# Side-chain swaps in a minibinder against pyruvate kinase

An aspartate sits just before a largely hydrophobic strand of our target, pyruvate kinase from Gammaproteobacteria, offering a binder both a charge and backbone hydrogen bonds.

Target sequence: MPVVWHAMQDVMRKLLAKVERAEAVCSQEAMDDIILASDVVMVARGDLGVEIGDPELVGIQKALIRRARQLNRAVITATQMMESMITNPMPTRAEVMDVANAVLDGTDAVMLSAETAAGQYPSETVAAMARVLPGGGKNPEHQRF

Starting 71-residue minibinder: RRLRERPPPAAIALTAPIDEIDEDDLRAALRILADQSLEYRRGEVDGSPRSFPFRTSEGHTIHFINPEDLR

Computed backbone of the complex, before any changes:
């Protein structure tokens, strides 16, 4: 398995770090190295979960978000945020709690990509996401894009 | 201004599937978000990051949305 951290250092000074491999989170030093080498950290949970296992994911997510904030970097929580809404008009409770947890961890943003770009329920997905975030969701019919 | 425990300014990023976006465009858009988020966290501005669109070179629009704008 290539060490993404090493391959990206000369480029990543001005680049997004997608944290998706076990090598990036195998130690505090590895996490610090990738965070400091980047402008923005993205917790790419789909691929990261495959690499480290779902039981470990939430702890690693929290550590990444906390550490990125401590090191004065922006952090985005991404992938599988409300993936069920590609085909369902309502999120699962687990997805709602997952978004809420990322907010409580201190994420600067949550990302929707396929859920809204290719899904059957884009407006409902944004509304559901917004209801979990501070200040959102009070008038769902005003959530047009 | 109230201090301590500022609520996190979680924005919603709406984008095409990441595989379909030019990486340089994504990076530029996320740098704007990062700069605004850091200014807010450092207390340099009063409001959480503002909503803004970012048009990609391929014609997609990445939307960064402050949930308060959805009131």
């Amino acid at each position: 398995m290539p060490v993404v951290w090493h391959a990206m250092q000369d480029v990543m000074r001005k680049l997004l770090a997608k944290v998706e491999r076990a090598e990036a989170v195998c130690s505090q030093e590895a996490m610090d190295d990738i965070i400091l080498a980047s402008d923005v950290v993205m917790v790419a949970r789909g691929d990261l979960g495959v690499e480290i296992g779902d039981p470990e994911l939430v702890g690693i997510q929290k550590a990444l978000i906390r550490r990125a904030r401590q090191l004065n970097r922006a952090v985005i929580t991404a992938t599988q945020m409300m993936e069920s809404m590609i085909t369902n008009p309502m999120p699962t409770r687990a997805e709602v709690m997952d978004v809420a947890n990322a907010v409580l961890d201190g994420t600067d943003a949550v990302m929707l990509s396929a859920e809204t770009a290719a899904g059957q329920y884009p407006s409902e997905t944004v509304a559901a996401m917004a209801r979990v975030l501070p200040g959102g969701g009070k008038n769902p019919e005003h959530q047009r894009f | 201004r109230r201090l301590r425990e500022r609520p996190p300014p979680a924005a919603i990023a709406l984008t095409a599937p990441i595989d379909e976006i030019d990486e340089d465009d994504l990076r530029a858009a996320l740098r704007i978000l990062a700069d605004q988020s850091l200014e807010y966290r450092r207390g340099e501005v009063d409001g959480s990051p503002r909503s803004f669109p970012f048009r990609t070179s391929e014609g997609h629009t990445i939307h960064f949305i402050n949930p308060e704008d959805l009131r």

That aspartate is Asp108. The binder's first strand pairs with the target from there to Leu112, while its first helix lies against target Leu16 and Ile76. All structures and binding outcomes here are computed, not measured, and may be mistaken.

Every swap is made in the binder, on the best design so far, called the parent sequence.

## Variant 1

Q: What happens with methionine in place of Ala10, in the first strand?

A: Predicted affinity is far higher. The pose shifts: position 10 leaves target Leu133 and takes over binder Ala11's backbone hydrogen bonds to target Asp108 and Val110. The benefit may lie in this new strand alignment. Met10 is carried forward.

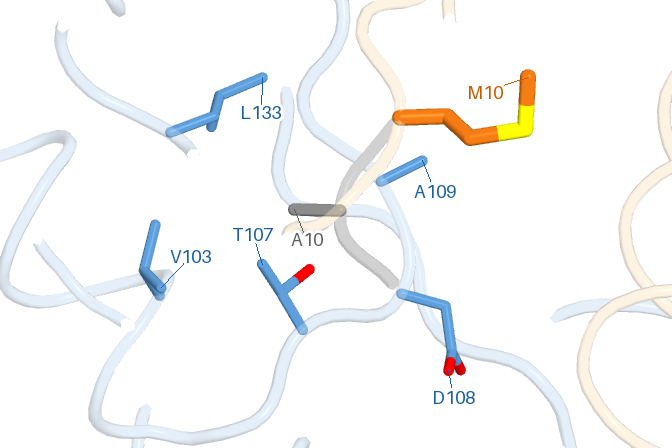
Methionine (orange) in place of Ala10 (gray), with target Val103, Asp108 and Leu133 in blue. Each close-up shows one of several predicted models, with close polar atoms joined by dashes; only those that persist from model to model count as bonds in the text.

## Variant 2

Q: What about tyrosine in place of Arg42, on the helix?

A: It ranks worse. Arginine only grazes target Asn72, whereas tyrosine hydrogen-bonds to it, so the contacts do not explain the decline.

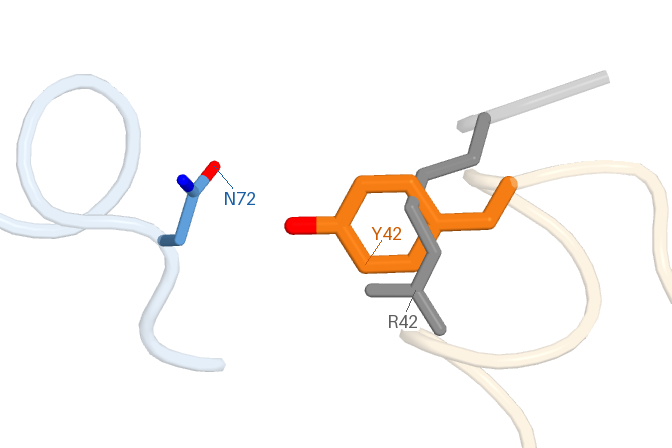
Tyrosine in place of Arg42, beside target Asn72.

## Variant 3

Q: Suppose we put glutamate in place of loop residue Arg4, arginine in place of strand residue Ala11 and tyrosine in place of helix residue Leu33?

A: This is a far poorer predicted binder. Tyr33 adds contacts with target Asp108 and Ala109, but position 4 loses target Gln143. The pose shifts, with Arg11 pairing to target Asp108 and Val110, which may undo the parent's strand alignment.

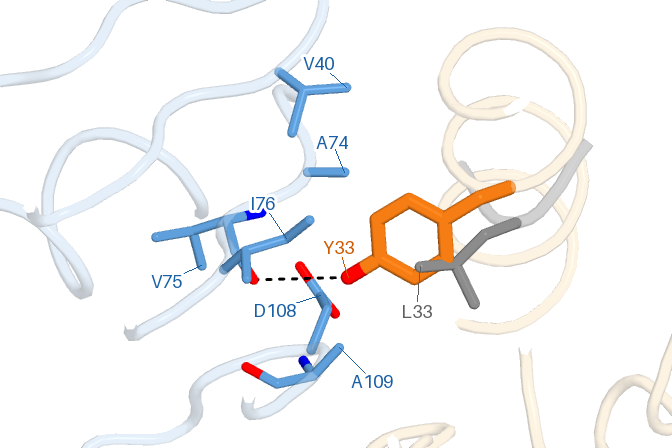
Tyrosine in place of Leu33, near target Ile76, Asp108 and Ala109.

## Variant 4

Q: How do arginine in place of Pro9, tryptophan in place of Leu14 and aspartate in place of Arg41 fare?

A: They come out far behind in the prediction. Trp14 keeps similar strand contacts, but loop position 9 loses its packing against target Val103, Thr107, Ala109 and Leu133. Helix position 41 also gives up a salt bridge to target Asp108. Either loss could matter.

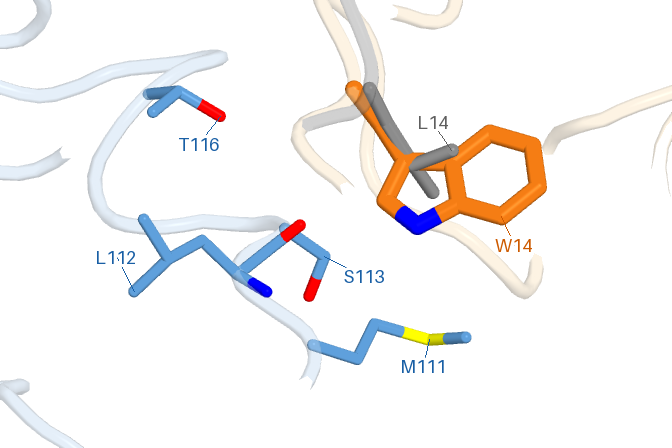
Tryptophan in place of Leu14, near target Met111, Ser113 and Thr116.

## Variant 5

Q: What follows from isoleucine in place of Ala11, glycine in place of helix residue Arg27 and tryptophan in place of Leu33?

A: The predicted effect is positive. Where alanine makes only light contact, Ile11 nestles among target Leu112, Met129, Ala130 and Leu133. Trp33 keeps target Ile76 and adds Val40, Ala74, Asp108 and Ala109. The extra burial plausibly outweighs losing Arg27's hydrogen bond to the target backbone. All three swaps are kept.

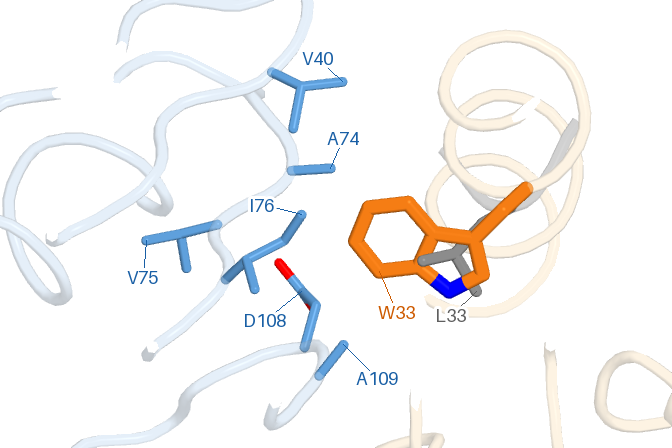
Tryptophan in place of Leu33, near target Val40, Ala74 and Ile76.

## Variant 6

Q: How does the strand respond to glutamate in place of Ile12?

A: Predicted affinity is far lower, and no reliable pose emerges. Isoleucine rests against target Ile76, Ala109 and Met111, where burying a charge is probably costly.

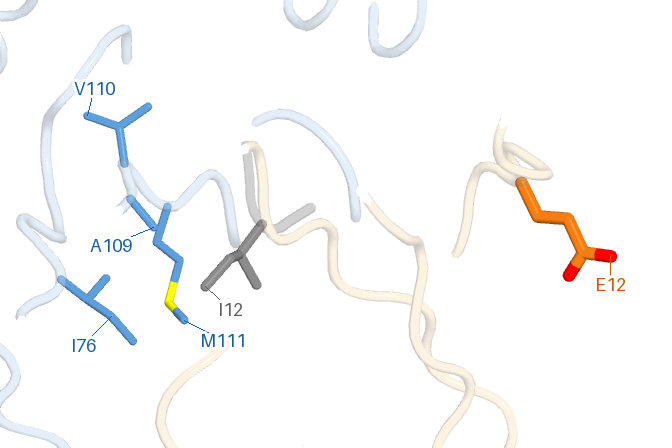
Glutamate in place of Ile12, overlaid on the parent's pose, near target Ile76, Ala109 and Met111.

## Variant 7

Q: And valine in place of Ile12?

A: It ranks better and becomes the parent sequence. The smaller side chain leaves target Ile76 and Ala109 but keeps Met111 and the backbone pairing. Binder Arg6 gains hydrogen bonds to the backbone of target Arg69 and Arg73, so the benefit may be indirect.

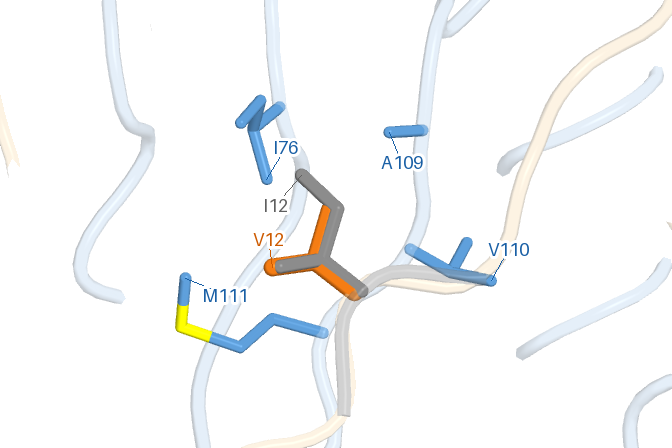
Valine in place of Ile12, near target Ile76 and Met111.

## Variant 8

Q: What do you expect from lysine in place of Ile11, leucine in place of Thr15 and serine in place of Trp33?

A: The predicted effect is strongly negative. Lys11 brings charge beside target Met129 and Leu133, and Ser33 loses all of tryptophan's packing. Both are likelier causes than loop position 15, which stays peripheral.

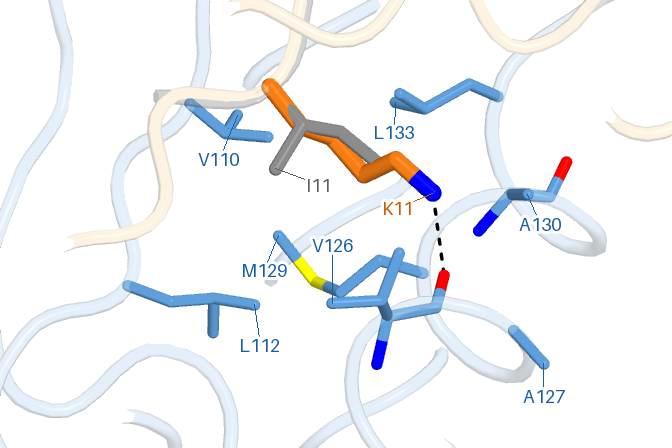
Lysine in place of Ile11, near target Val126, Met129 and Leu133.

## Variant 9

Q: Where do leucine in place of Met10, valine in place of Leu14 and glutamate in place of Leu30 leave us?

A: The variant comes out behind in the prediction. Both strand positions keep their contacts. On the helix, Glu30 loses target Leu16 and sets a carboxylate against nonpolar Val40 and Ile76, making it the main suspect.

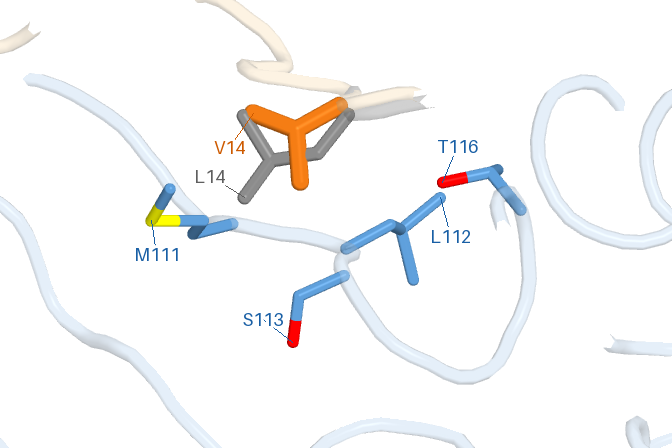
Valine in place of Leu14, near target Leu112, Ser113 and Thr116.

## Variant 10

Q: What of tyrosine in place of Ile18, glutamine in place of Arg31 and phenylalanine in place of Glu68?

A: Predicted affinity is lower. In the loops, Tyr18 reaches beyond target Met42 to Lys18, Thr79 and Met111, and Phe68 stays on target Gly135. However, helix position 31 trades its salt bridge to target Asp39 for a hydrogen bond, and binder Arg6 loses contacts, perhaps outweighing the gains.

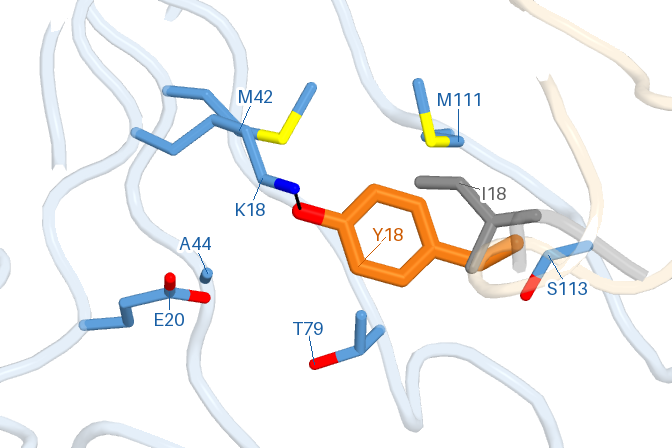
Tyrosine in place of Ile18, near target Lys18, Met42 and Met111.

## Variant 11

Q: What does aspartate in place of Glu68 do?

A: Predicted affinity is about unchanged. The shorter acid still touches target Gly135 and adds a hydrogen bond to the Gly136 backbone, which may merely replace one to water.

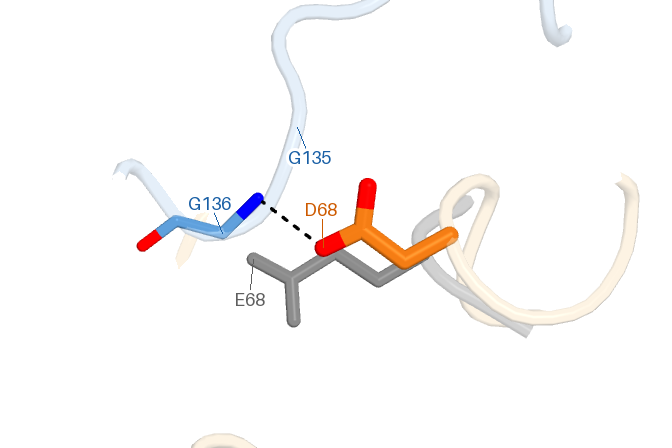
Aspartate in place of Glu68, beside target Gly135 and Gly136.

## Variant 12

Q: How about arginine in place of Leu30?

A: It is a poorer predicted binder. Arginine keeps target Leu16 and Ile76 but loses Val40. As with glutamate here, a charged group seems ill suited to this hydrophobic patch.

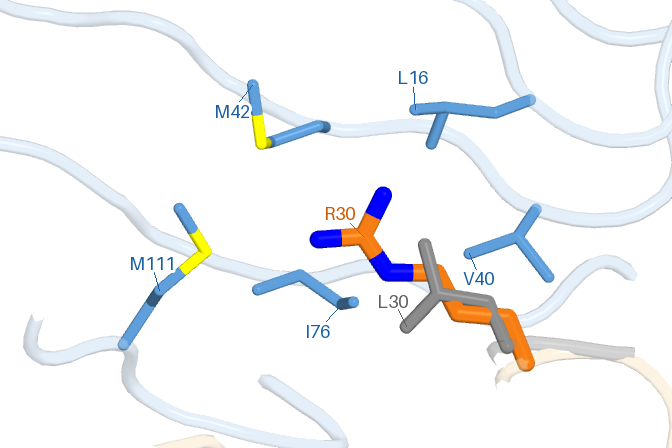
Arginine in place of Leu30, near target Leu16, Val40 and Ile76.

## Variant 13

Q: What happens with proline in place of Ser51, in a loop?

A: It ranks about the same, and the parent sequence stays. Neither residue makes lasting contact with the target, which probably explains the tolerance.

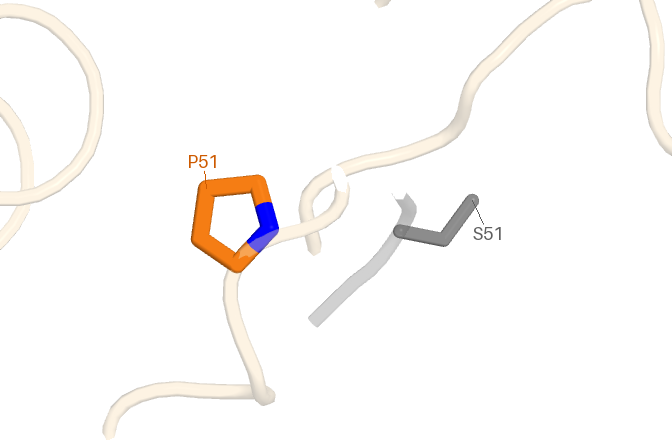
Proline in place of Ser51, with the old binder overlaid on the new pose and no target residue nearby.

## Variant 14

Q: Suppose we combine isoleucine in place of Met10, isoleucine in place of Val12 and proline in place of Glu23?

A: The predicted effect is roughly neutral, and none is kept. Both isoleucines add packing against target Ala109, while the helix loses Glu23's salt bridge to target Lys18 and some of Leu30's packing. Gains and losses may cancel.

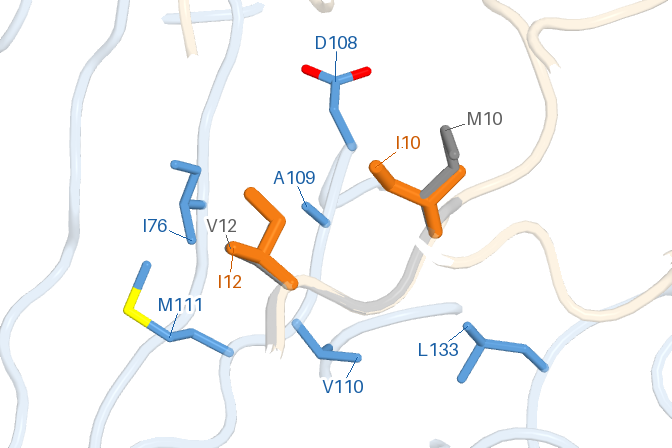
Isoleucines in place of Met10 and Val12, near target Ile76, Ala109 and Met111.

## Variant 15

Q: How do alanine in place of Pro9, lysine in place of Ile11 and tyrosine in place of Ala34 fare?

A: They rank far worse. Tyr34 gains packing along the helix, but Ala9 loosens from target Val103 and Pro134, and Lys11 loses target Leu112. Charge at position 11 is again suspect, though not isolated.

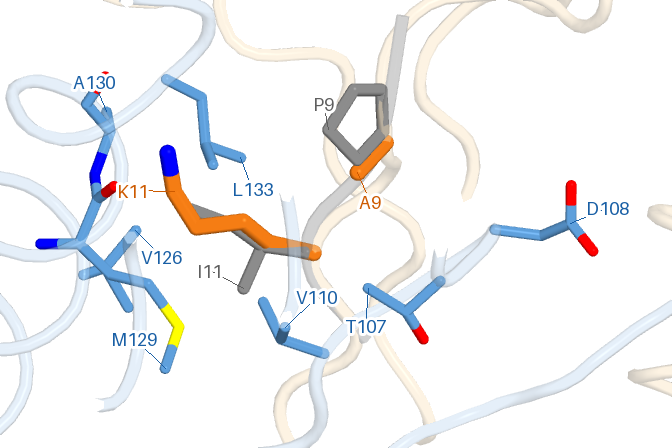
Lysine in place of Ile11 and alanine in place of Pro9, near target Thr107, Met129 and Leu133.

## Variant 16

Q: What about threonine in place of Val12?

A: Predicted affinity is lower. Threonine preserves the backbone pairing and touches target Ile76 as well as Met111, but its hydroxyl is probably unwelcome between these nonpolar neighbors. Binder Arg6 also loses hydrogen bonds.

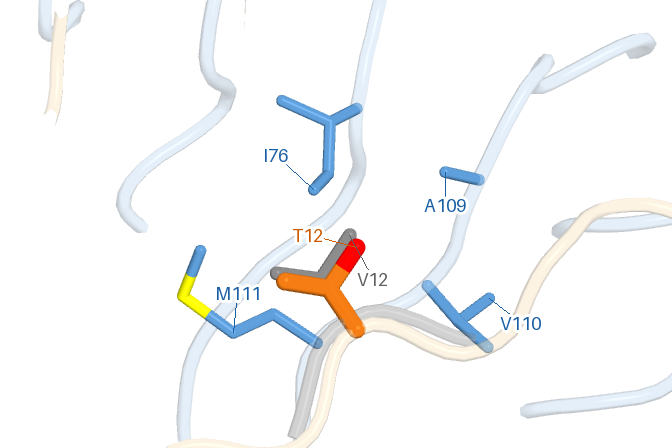
Threonine in place of Val12, near target Ile76 and Met111.

## Variant 17

Q: What does glutamine in place of Leu3 do in the opening loop?

A: It comes out behind in the prediction. Leucine only brushes target Asn72, and glutamine has no steady partner. The cost may be indirect, since binder Arg6 loses its bonds to the backbone of target Arg69 and Arg73.

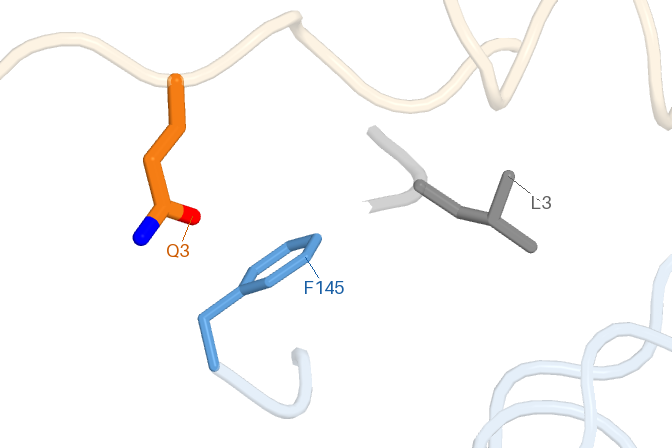
Glutamine in place of Leu3, with the old binder overlaid on the new pose, near target Phe145.

## Variant 18

Q: And glutamate in place of Ala34?

A: The prediction is about level, so the parent sequence stays. Alanine skims target Val40 and Ala74, while glutamate approaches the like charge of target Asp39. Water may screen the repulsion.

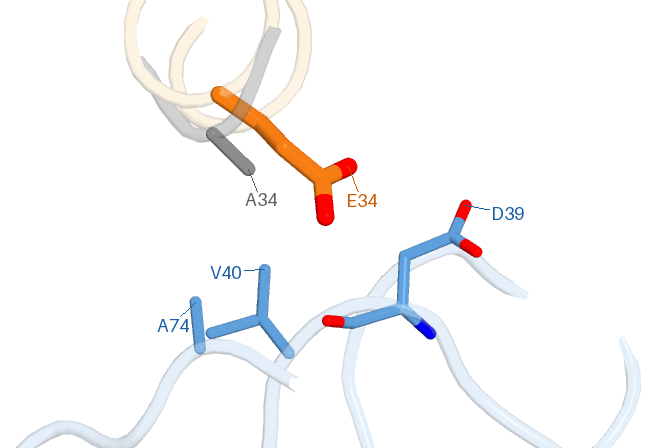
Glutamate in place of Ala34, near target Asp39, Val40 and Ala74.

## Variant 19

Q: What follows from glutamate in place of Ile11, valine in place of Leu14 and leucine in place of Ile18?

A: This is a far poorer predicted binder. Val14 keeps leucine's contacts, and Leu18 moves from target Met42 to Met111. Glu11 loses target Leu112 and puts charge among Val126, Met129 and Leu133, probably the largest penalty.

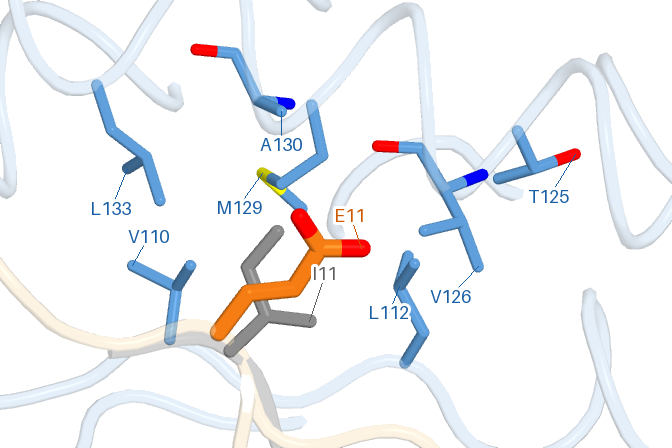
Glutamate in place of Ile11, near target Leu112, Met129 and Leu133.

## What this target wants

The best design overall is variant 7, a far better predicted binder than the start, carrying Met10, Ile11, Val12, Gly27 and Trp33.

Its sequence: RRLRERPPPMIVALTAPIDEIDEDDLGAALRIWADQSLEYRRGEVDGSPRSFPFRTSEGHTIHFINPEDLR

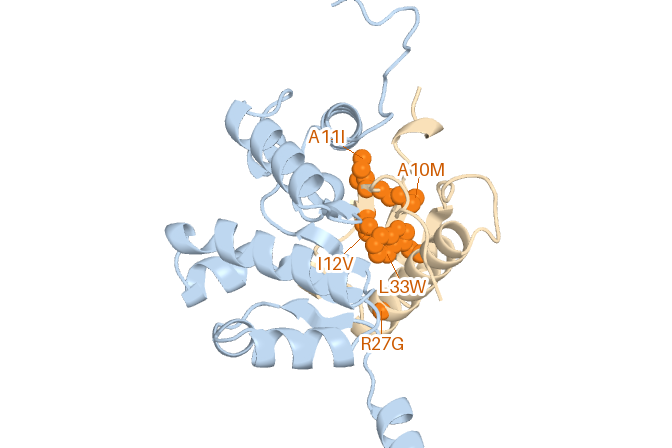
The final complex, with the target pale blue, the binder pale orange and side chains that differ from the start as orange spheres.

The predictions favor a binder strand paired with target Asp108, Val110 and Leu112 through positions 10, 12 and 14. They prefer methionine to alanine at 10, and compact, nonpolar valine at 12.

Around that strand, they favor hydrophobic side chains: isoleucine at 11 against target Met129 and Leu133, leucine at 30 against target Leu16 and Val40, and tryptophan at 33 over target Ile76. Binder Pro9 also looks worth keeping, although the evidence for 9, 11 and 33 comes only from combined swaps. Binder Arg6 and Arg31 supply salt bridges to target Asp108 and Asp39, whose separate value is untested.

The predictions disfavor charge at 12 and 30, and probably at 11, as well as a hydroxyl at 12. Extra contacts at the rim do not reliably raise predicted affinity.